# Matching a half-polar, half-greasy loop surface: a nanobody against a MucBP domain

The target is a MucBP domain-containing protein from *Limosilactobacillus fermentum*, and the binder is a nanobody. The effects on binding described here were computed, as were the structures; none was measured at the bench.

The site poses a mixed chemical problem. It is made of loops, with polar and acidic side chains along one side and a cluster of hydrophobic ones along the other. A binder has to satisfy the first without leaving the second exposed to water.

Target sequence: MIVSASTGGAKNLQQFEIMSFDFNQAATVNVKYVDTKGNQIAQGEVTYPNGANVNGTYTTGQLEIPNYKFVRMDDGTATGAKSLPATGTLTKAGDNGTVIYVYT

Starting nanobody sequence: QVQLQESGGGLVQAGGSLRLSCAKSGRTSGIRATGWFRQAPGKEREFVAAIMRSGGTTNYADSVKGRFTILRDKGMNTAYLQMNSLEPEDTAVYYCAAGPILAFVDDLYQFWGQGTQVTVSS

Co-folded model of the target and the binder:
């Protein structure tokens, strides 16, 4: 499908202005709460104080999980992946990675 | 302090539907999640679905995604599990559980119903 911005100089100028003025690219992270074997034990939420967009901020928090004790952010030994920091900046459109809390 | 009572189980033919209910009574402060688990004969009890009180966040086991839907009433006093396209492998005792967080493991839920049998015949 041709979404038509391909014709005429005036149309290209209008499209340029809209893109430069309104462009907010969506961006997200995931959060996981796992045991030391990488099995998910609980579900938490990611918070976006300035909206879930490129250059925005994401935050996550440690959960108080009964009968489990927080050990570390994953260094790769629980899930195979190194955790993002608990809070940070959304640096690219789409999926920016996963924050991983490990419990025992 | 909180009591859970399941209802809606029974015998159904493969391909059919059932709707389970979980009524919560007593003091429900501090309960932020309701979950459904099931246990087939000879198997460990397994996670089926859960829903948060606020925001309506849900999660489902892969084996039931697209077939089961967890719902709640506005007051979170009753949760429902709508089970569609039932298969013989769904035969199990279904348990309602409640606790402070949405969890995938049964030992993180503090309150449990007695269970309701679901039998799916071929």

On the target, the polar side runs from Q40 to E45, with I41 and A42 set into it, and the greasier side comprises L63, I65, P66 and Y68, with E64 among them. In the starting model, binder N59 in CDR2 hydrogen-bonded to target Q43. The rest came from CDR3: F104 lay across Q40 to Q43, L102 paired with Q43 through the backbone, V105 touched I41, I101 met I65, and L108 covered I65, P66 and Y68.

## The Q40–Q43 stretch, under F104 and residue 59

The first mutant carried F104Y, in the middle of CDR3. It was predicted to bind worse, so the parent sequence stayed as it was. F104 had packed on target Q40, I41, A42 and Q43 and paired with I41 through the backbone; Y104 could not be placed reliably. The added hydroxyl probably suited this packed position poorly.

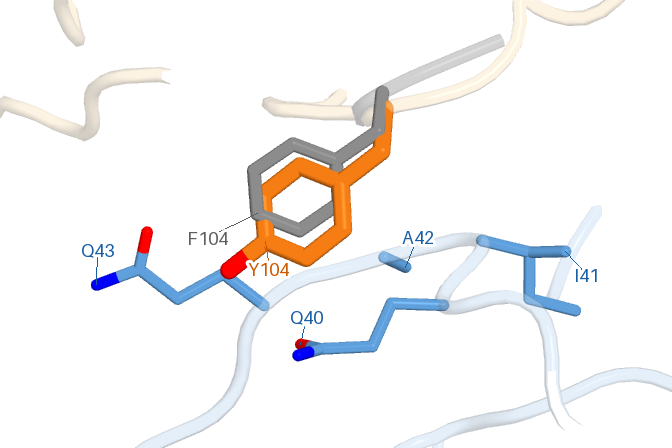
Close-up of F104Y, with the old side chain in gray, the new one in orange and target residues Q40, I41, A42 and Q43 in blue. Only one of the repeated predictions is pictured each time, with dashes for its possible hydrogen bonds; only those that persist from model to model count as bonds in the text.

The next substitution was N59->E in CDR2. Predicted affinity rose sharply, and E59 entered the parent sequence. N59 had hydrogen-bonded to target Q43; E59 kept that bond and also packed against the same residue. The likely benefit was reach, since glutamate is longer than asparagine and still polar.

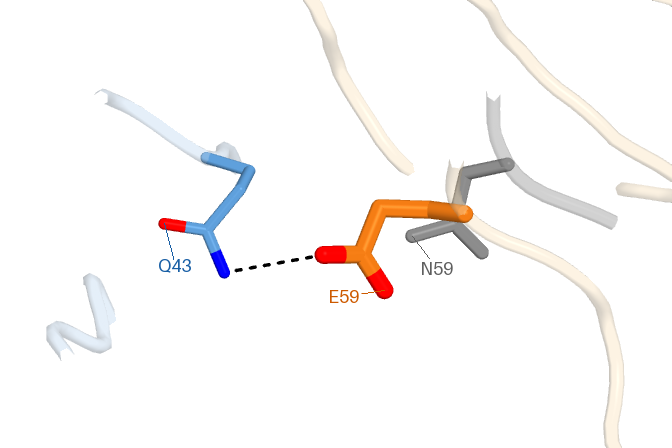
Close-up of N59E beside target residue Q43.

A triple mutant then combined S54->R in CDR2 with F104->Y and V105->L in CDR3. It ranked lower than the parent sequence and was dropped. R54 made only the marginal contact with target E45 that S54 had made. Y104 kept all of F104's contacts and added a hydrogen bond to Q40, while L105 packed more fully on I41 and Y68. The contacts therefore do not explain the loss, though the cost of burying a hydroxyl at 104 remains a possibility.

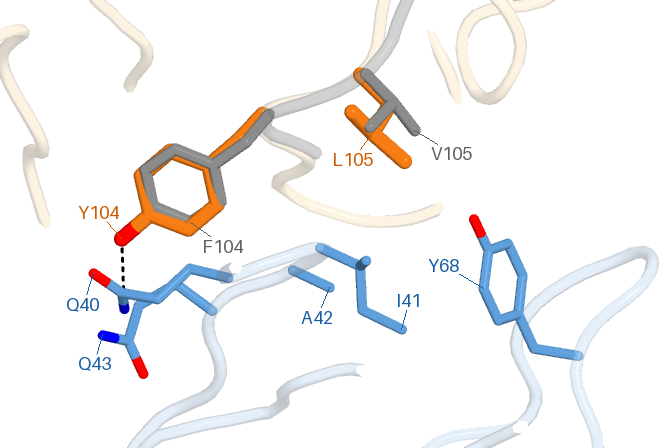
Close-up of F104Y and V105L, with target residues Q40, I41, A42, Q43 and Y68.

E59->V and F104->A were tried together. This mutant was expected to reduce affinity greatly, and the parent sequence was kept. E59 had bonded to and packed on target Q43, and F104 had covered Q40 to Q43; neither replacement settled into a dependable position. Valine cannot hydrogen-bond through its side chain and alanine offers little surface, so both changes plausibly hurt, but the pair cannot be separated.

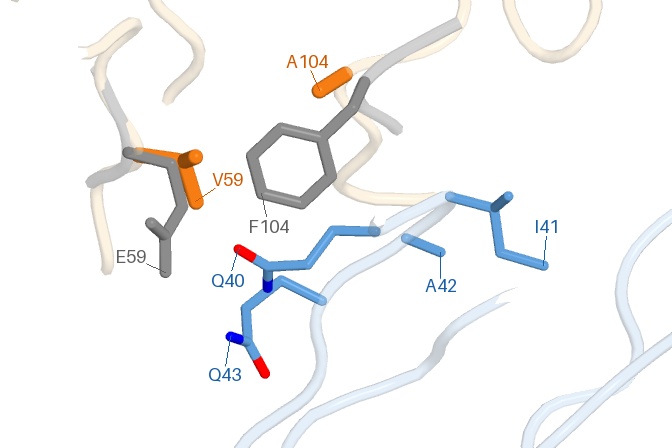
Close-up of E59V and F104A laid onto the earlier design's pose, with target residues Q40, I41, A42 and Q43.

## The E45 corner, under CDR2

S54->Q and T57->S both fell in CDR2. The double mutant was predicted to bind far more weakly, leaving the parent sequence unchanged. S54 had only grazed target E45, whereas T57 had hydrogen-bonded to it and packed on it. Neither new side chain was modelled with confidence. Serine keeps threonine's hydroxyl but loses its methyl group, so reduced packing may have contributed; the share owed to Q54 is unknown.

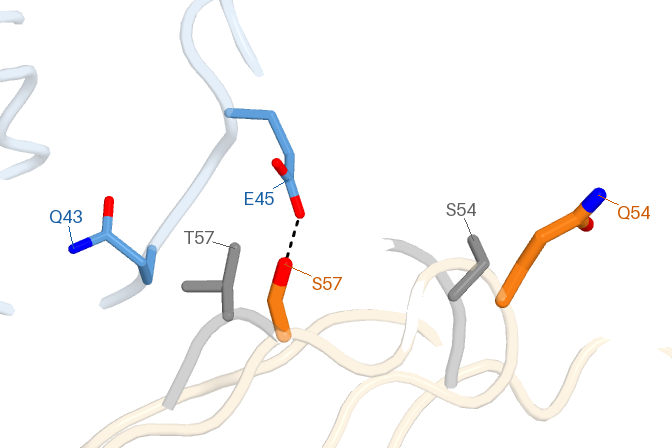
Close-up of S54Q and T57S, with target residues Q43 and E45.

## The hydrophobic patch around I65, P66 and Y68

I101->M and F104->M placed two methionines in CDR3. Predicted affinity fell steeply, and neither was carried forward. I101 had packed on target I65 and F104 on the Q40 to Q43 stretch; the model gave no trustworthy placement for either methionine. Methionine is hydrophobic but flexible and not aromatic, which may make it a poor stand-in for F104.

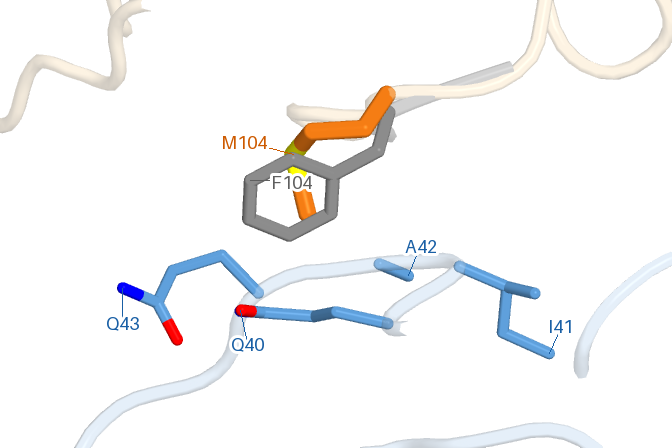
Close-up of F104M, with target residues Q40, I41, A42 and Q43.

I101->L and L108->V exchanged one aliphatic side chain for another at two CDR3 positions. The mutant was predicted to bind better and became the parent sequence. L101 still packed on target I65, and V108 still covered I65, P66 and Y68. Around them, P100 gained contact with P66, V105 with Y68, and the backbone of D107 with N67. The slight reshaping may have let the loop sit closer, but the two substitutions were not tested apart.

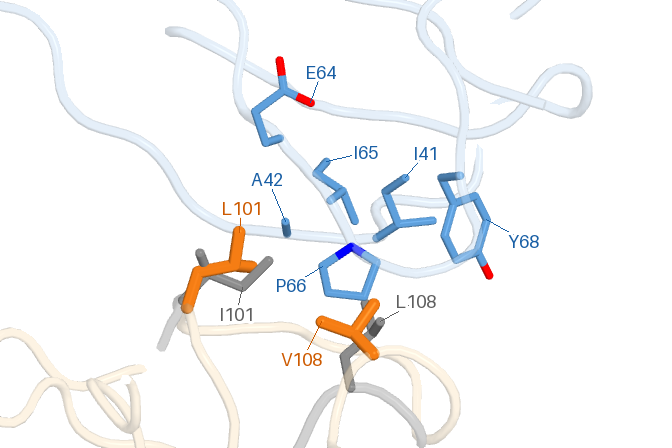
Close-up of I101L and L108V, with target residues I41, A42, E64, I65, P66 and Y68.

## The N67–Y68 edge, under residue 107

The next mutant joined L101->G, L102->K and D107->G, all in CDR3. It ranked far lower, and the parent sequence stood. L101 had packed on target I65, L102 had packed on Q43 and paired with its backbone, and D107 had bonded to N67 and Y68. None of the replacements had a well-defined position. Removing two hydrophobic side chains probably weakened the packing, though the combination hides each share.

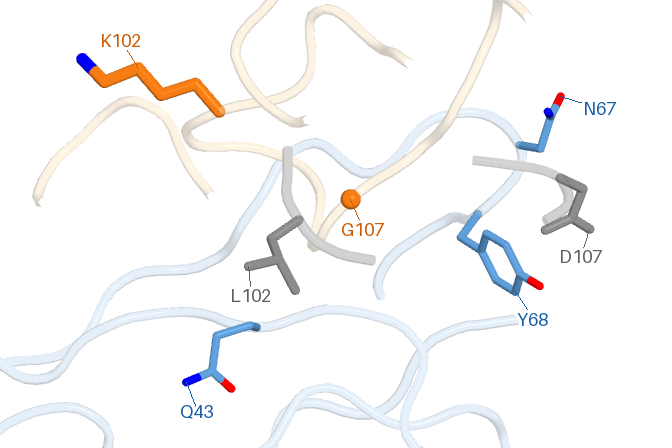
Close-up of L102K and D107G laid onto the earlier design's pose, with target residues Q43, N67 and Y68.

D107->H was then tested alone. It was expected to reduce affinity greatly and was not kept. Yet H107 retained the backbone hydrogen bond to target N67 and the bond to Y68, and even packed on both residues. Nothing in these contacts accounts for the drop.

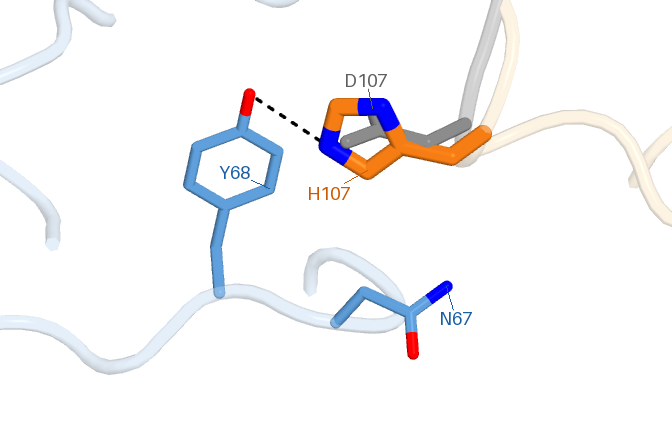
Close-up of D107H, with target residues N67 and Y68.

E59->L, L101->P and D107->I made up another triple mutant. It was predicted to bind much worse, and the parent sequence was retained. The modelled contacts of E59 with target Q43, L101 with I65 and D107 with N67 and Y68 were all left without a reliable replacement. Leucine and isoleucine cannot hydrogen-bond through their side chains, a plausible handicap beside polar partners, but no single change can be blamed.

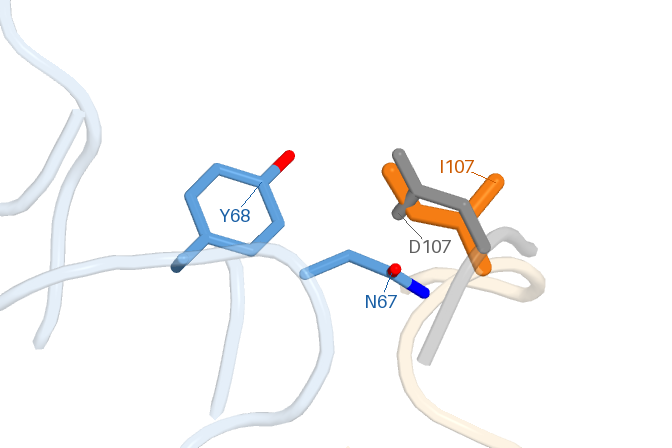
Close-up of D107I, with target residues N67 and Y68.

L102->S came with D107->T. Predicted affinity dropped by a wide margin, so both were set aside. L102 had packed on target Q43 as well as pairing with its backbone, and D107 had bonded to N67 and Y68; the new residues could not be positioned with confidence. Serine offers less hydrophobic surface than leucine, which may be part of the cause.

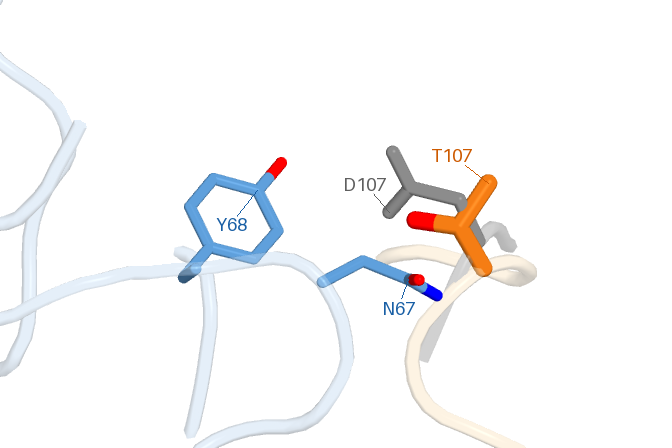
Close-up of D107T, with target residues N67 and Y68.

## Residue 108 over the hydrophobic patch

V108->T was a single substitution near the end of CDR3. The mutant ranked far lower, and V108 stayed. T108 still packed on target I65 and Y68 but lost P66, while L101 picked up L63. Threonine is close to valine in size, so its polar hydroxyl against a hydrophobic surface is the likelier problem.

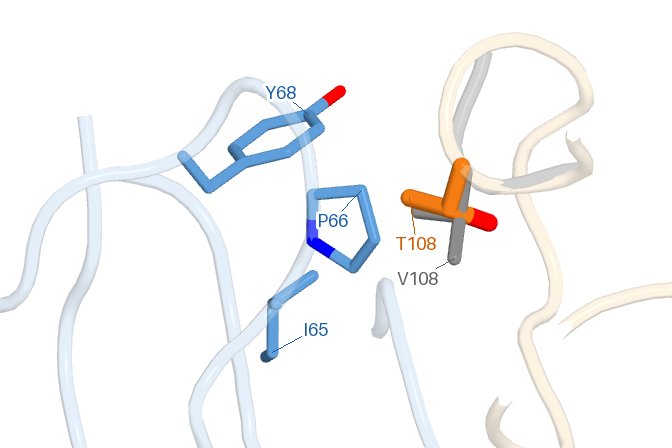
Close-up of V108T, with target residues I65, P66 and Y68.

V108->F kept the position hydrophobic but made it much larger. It was predicted to bind far more weakly, and the parent sequence did not change. V108 had packed on target I65, P66 and Y68; F108 found no dependable placement. The aromatic ring was probably too bulky for the space.

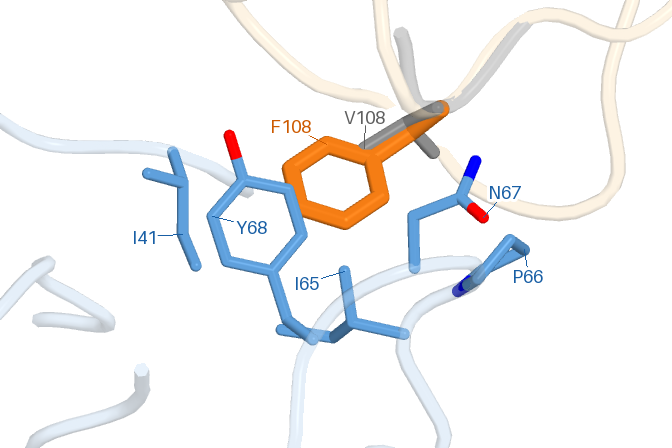
Close-up of V108F laid onto the earlier design's pose, with target residues I41, I65, P66, N67 and Y68.

D107->F, also tested alone, put an aromatic ring next door. A large loss of affinity was predicted, and D107 was kept. The aspartate's bonds to target N67 and Y68 gave way to an uncertain arrangement. A bulky, nonpolar ring probably fits poorly where a small polar side chain had been.

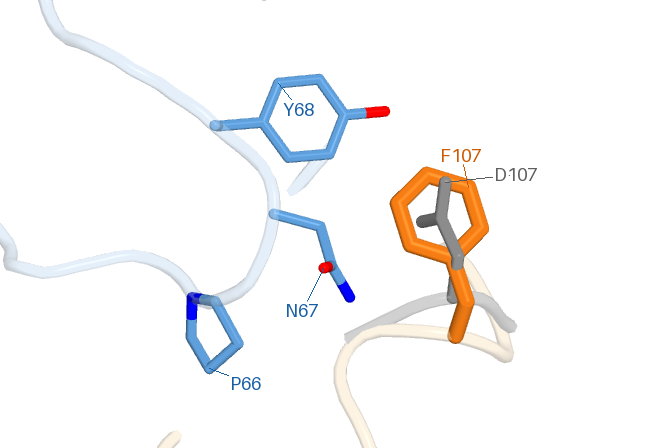
Close-up of D107F, with target residues P66, N67 and Y68.

The next mutant combined G56->L in CDR2 with D107->H and V108->L in CDR3. It was predicted to bind more tightly and became the parent sequence. L56 only brushed target E45, but S54 now hydrogen-bonded to E45 and T57 packed on it. L108 held I65, P66 and Y68, and L101 gained L63. In exchange, H107 kept only a faint contact with Y68, P100 lost P66, and V105 lost I41 and Y68. The larger leucine at 108 may have filled the patch better, but the gain belongs to the set.

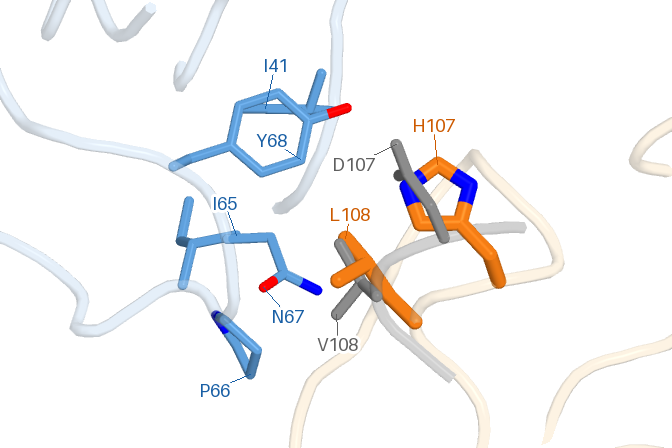
Close-up of D107H and V108L, with target residues I41, I65, P66, N67 and Y68.

## Both loops together

L56->D, L102->A and L108->Y spanned CDR2 and CDR3. This mutant was expected to bind much more weakly, and the parent sequence was kept. L56 had grazed target E45, L102 had paired with Q43 through the backbone, and L108 had packed on I65, P66 and Y68; their replacements had no clear modelled position. An aspartate near acidic E45 invites repulsion, one possible contributor among three.

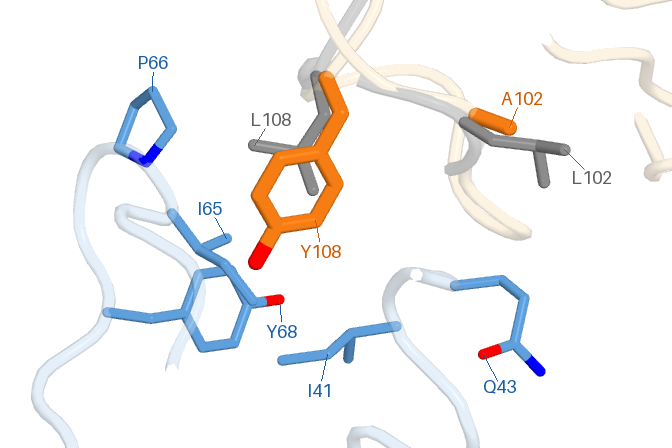
Close-up of L102A and L108Y laid onto the earlier design's pose, with target residues I41, Q43, I65, P66 and Y68.

L56->D returned alongside T57->K and L102->Q. Predicted affinity again fell heavily, and nothing was carried forward. T57 had bonded to and packed on target E45, and L102 had paired with Q43; no replacement was placed reliably. Lysine's positive charge might have been expected to suit E45, so charge matching did not rescue this combination.

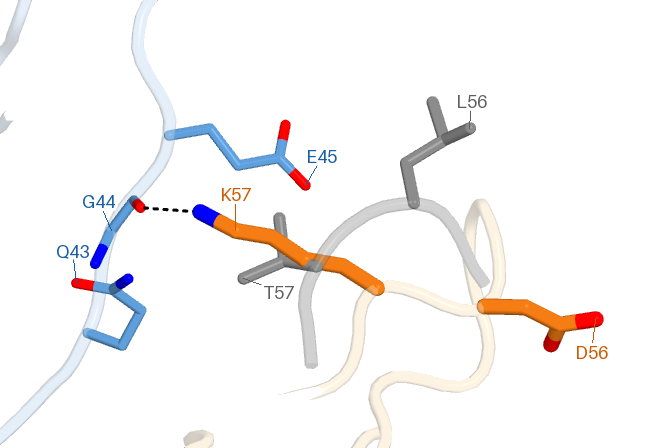
Close-up of L56D and T57K, with target residues Q43, G44 and E45.

F104->L was made alone. The mutant ranked lower, and F104 remained. L104 kept the backbone pairing with target I41 and packed on Q40, I41 and A42, but lost Q43; V105 gained I41. Leucine lacks the broad, flat face of an aromatic ring, which probably explains the reduced coverage.

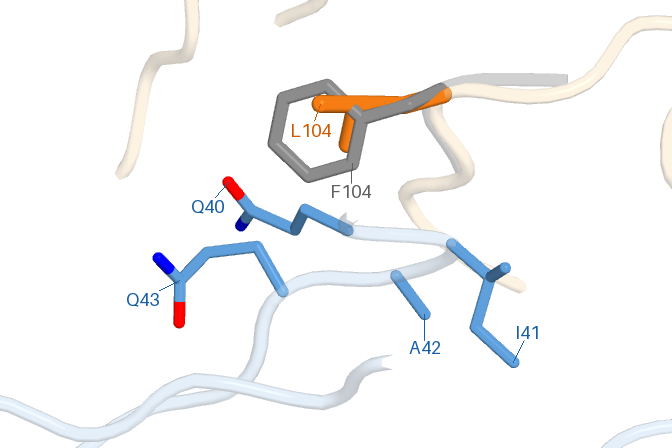
Close-up of F104L, with target residues Q40, I41, A42 and Q43.

L56->N, F104->L and L108->W were combined. The mutant was predicted to bind far worse, and the parent sequence was unchanged. The contacts of L56 with target E45, F104 with Q40 to Q43 and L108 with the I65 patch had no confident successors. Tryptophan's bulk at 108 may have added to the cost of losing F104, though the parts cannot be weighed.

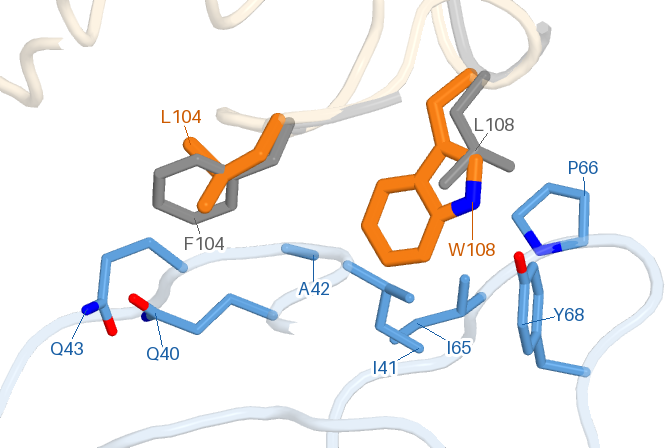
Close-up of F104L and L108W laid onto the earlier design's pose, with target residues Q40, I41, A42, Q43, I65, P66 and Y68.

## What this target wants from a binder

The best design overall was the mutant that introduced L56, H107 and L108, on top of the earlier E59 and L101. It was predicted to bind far better than the starting nanobody, with moderate confidence in its modelled interface.

Best design: QVQLQESGGGLVQAGGSLRLSCAKSGRTSGIRATGWFRQAPGKEREFVAAIMRSGLTTEYADSVKGRFTILRDKGMNTAYLQMNSLEPEDTAVYYCAAGPLLAFVDHLYQFWGQGTQVTVSS

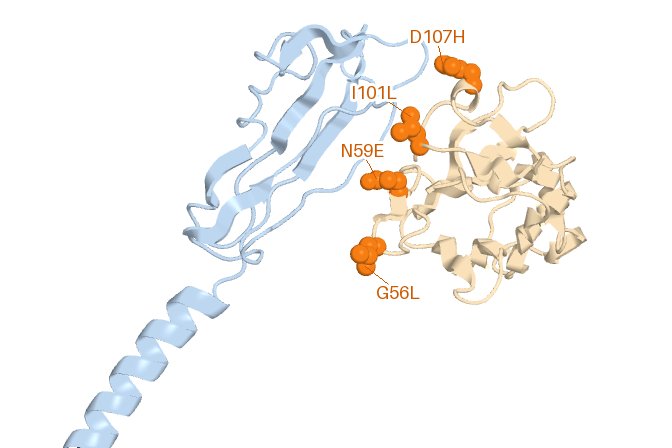
The whole complex, with the target in pale blue, the binder in pale orange and the side chains that differ from the start as orange spheres.

The predictions favor phenylalanine at binder position 104, covering target Q40 to Q43: tyrosine and leucine each ranked lower alone, and alanine and methionine did so in combinations. At 59 they favor a long, polar side chain that can bond to Q43; glutamate's gain was isolated, while valine and leucine failed only alongside other changes.

Position 108 needs a mid-sized aliphatic side chain against I65, P66 and Y68. Valine and leucine both appeared in improved designs, whereas threonine and phenylalanine each cost much alone. Leucine at 101 is favored beside I65, and leucine at 102 beside Q43, but both rest on combined changes.

Near E45, keeping S54 and T57 is the cautious choice, and an acidic residue at 56 is best avoided, again without isolated proof. Position 107 depends on context: histidine ranked far lower alone yet belonged to the best design, while phenylalanine alone was strongly disfavored. The broad lesson is to keep polar reach toward Q43 and E45, and compact hydrophobic cover over I65, P66 and Y68.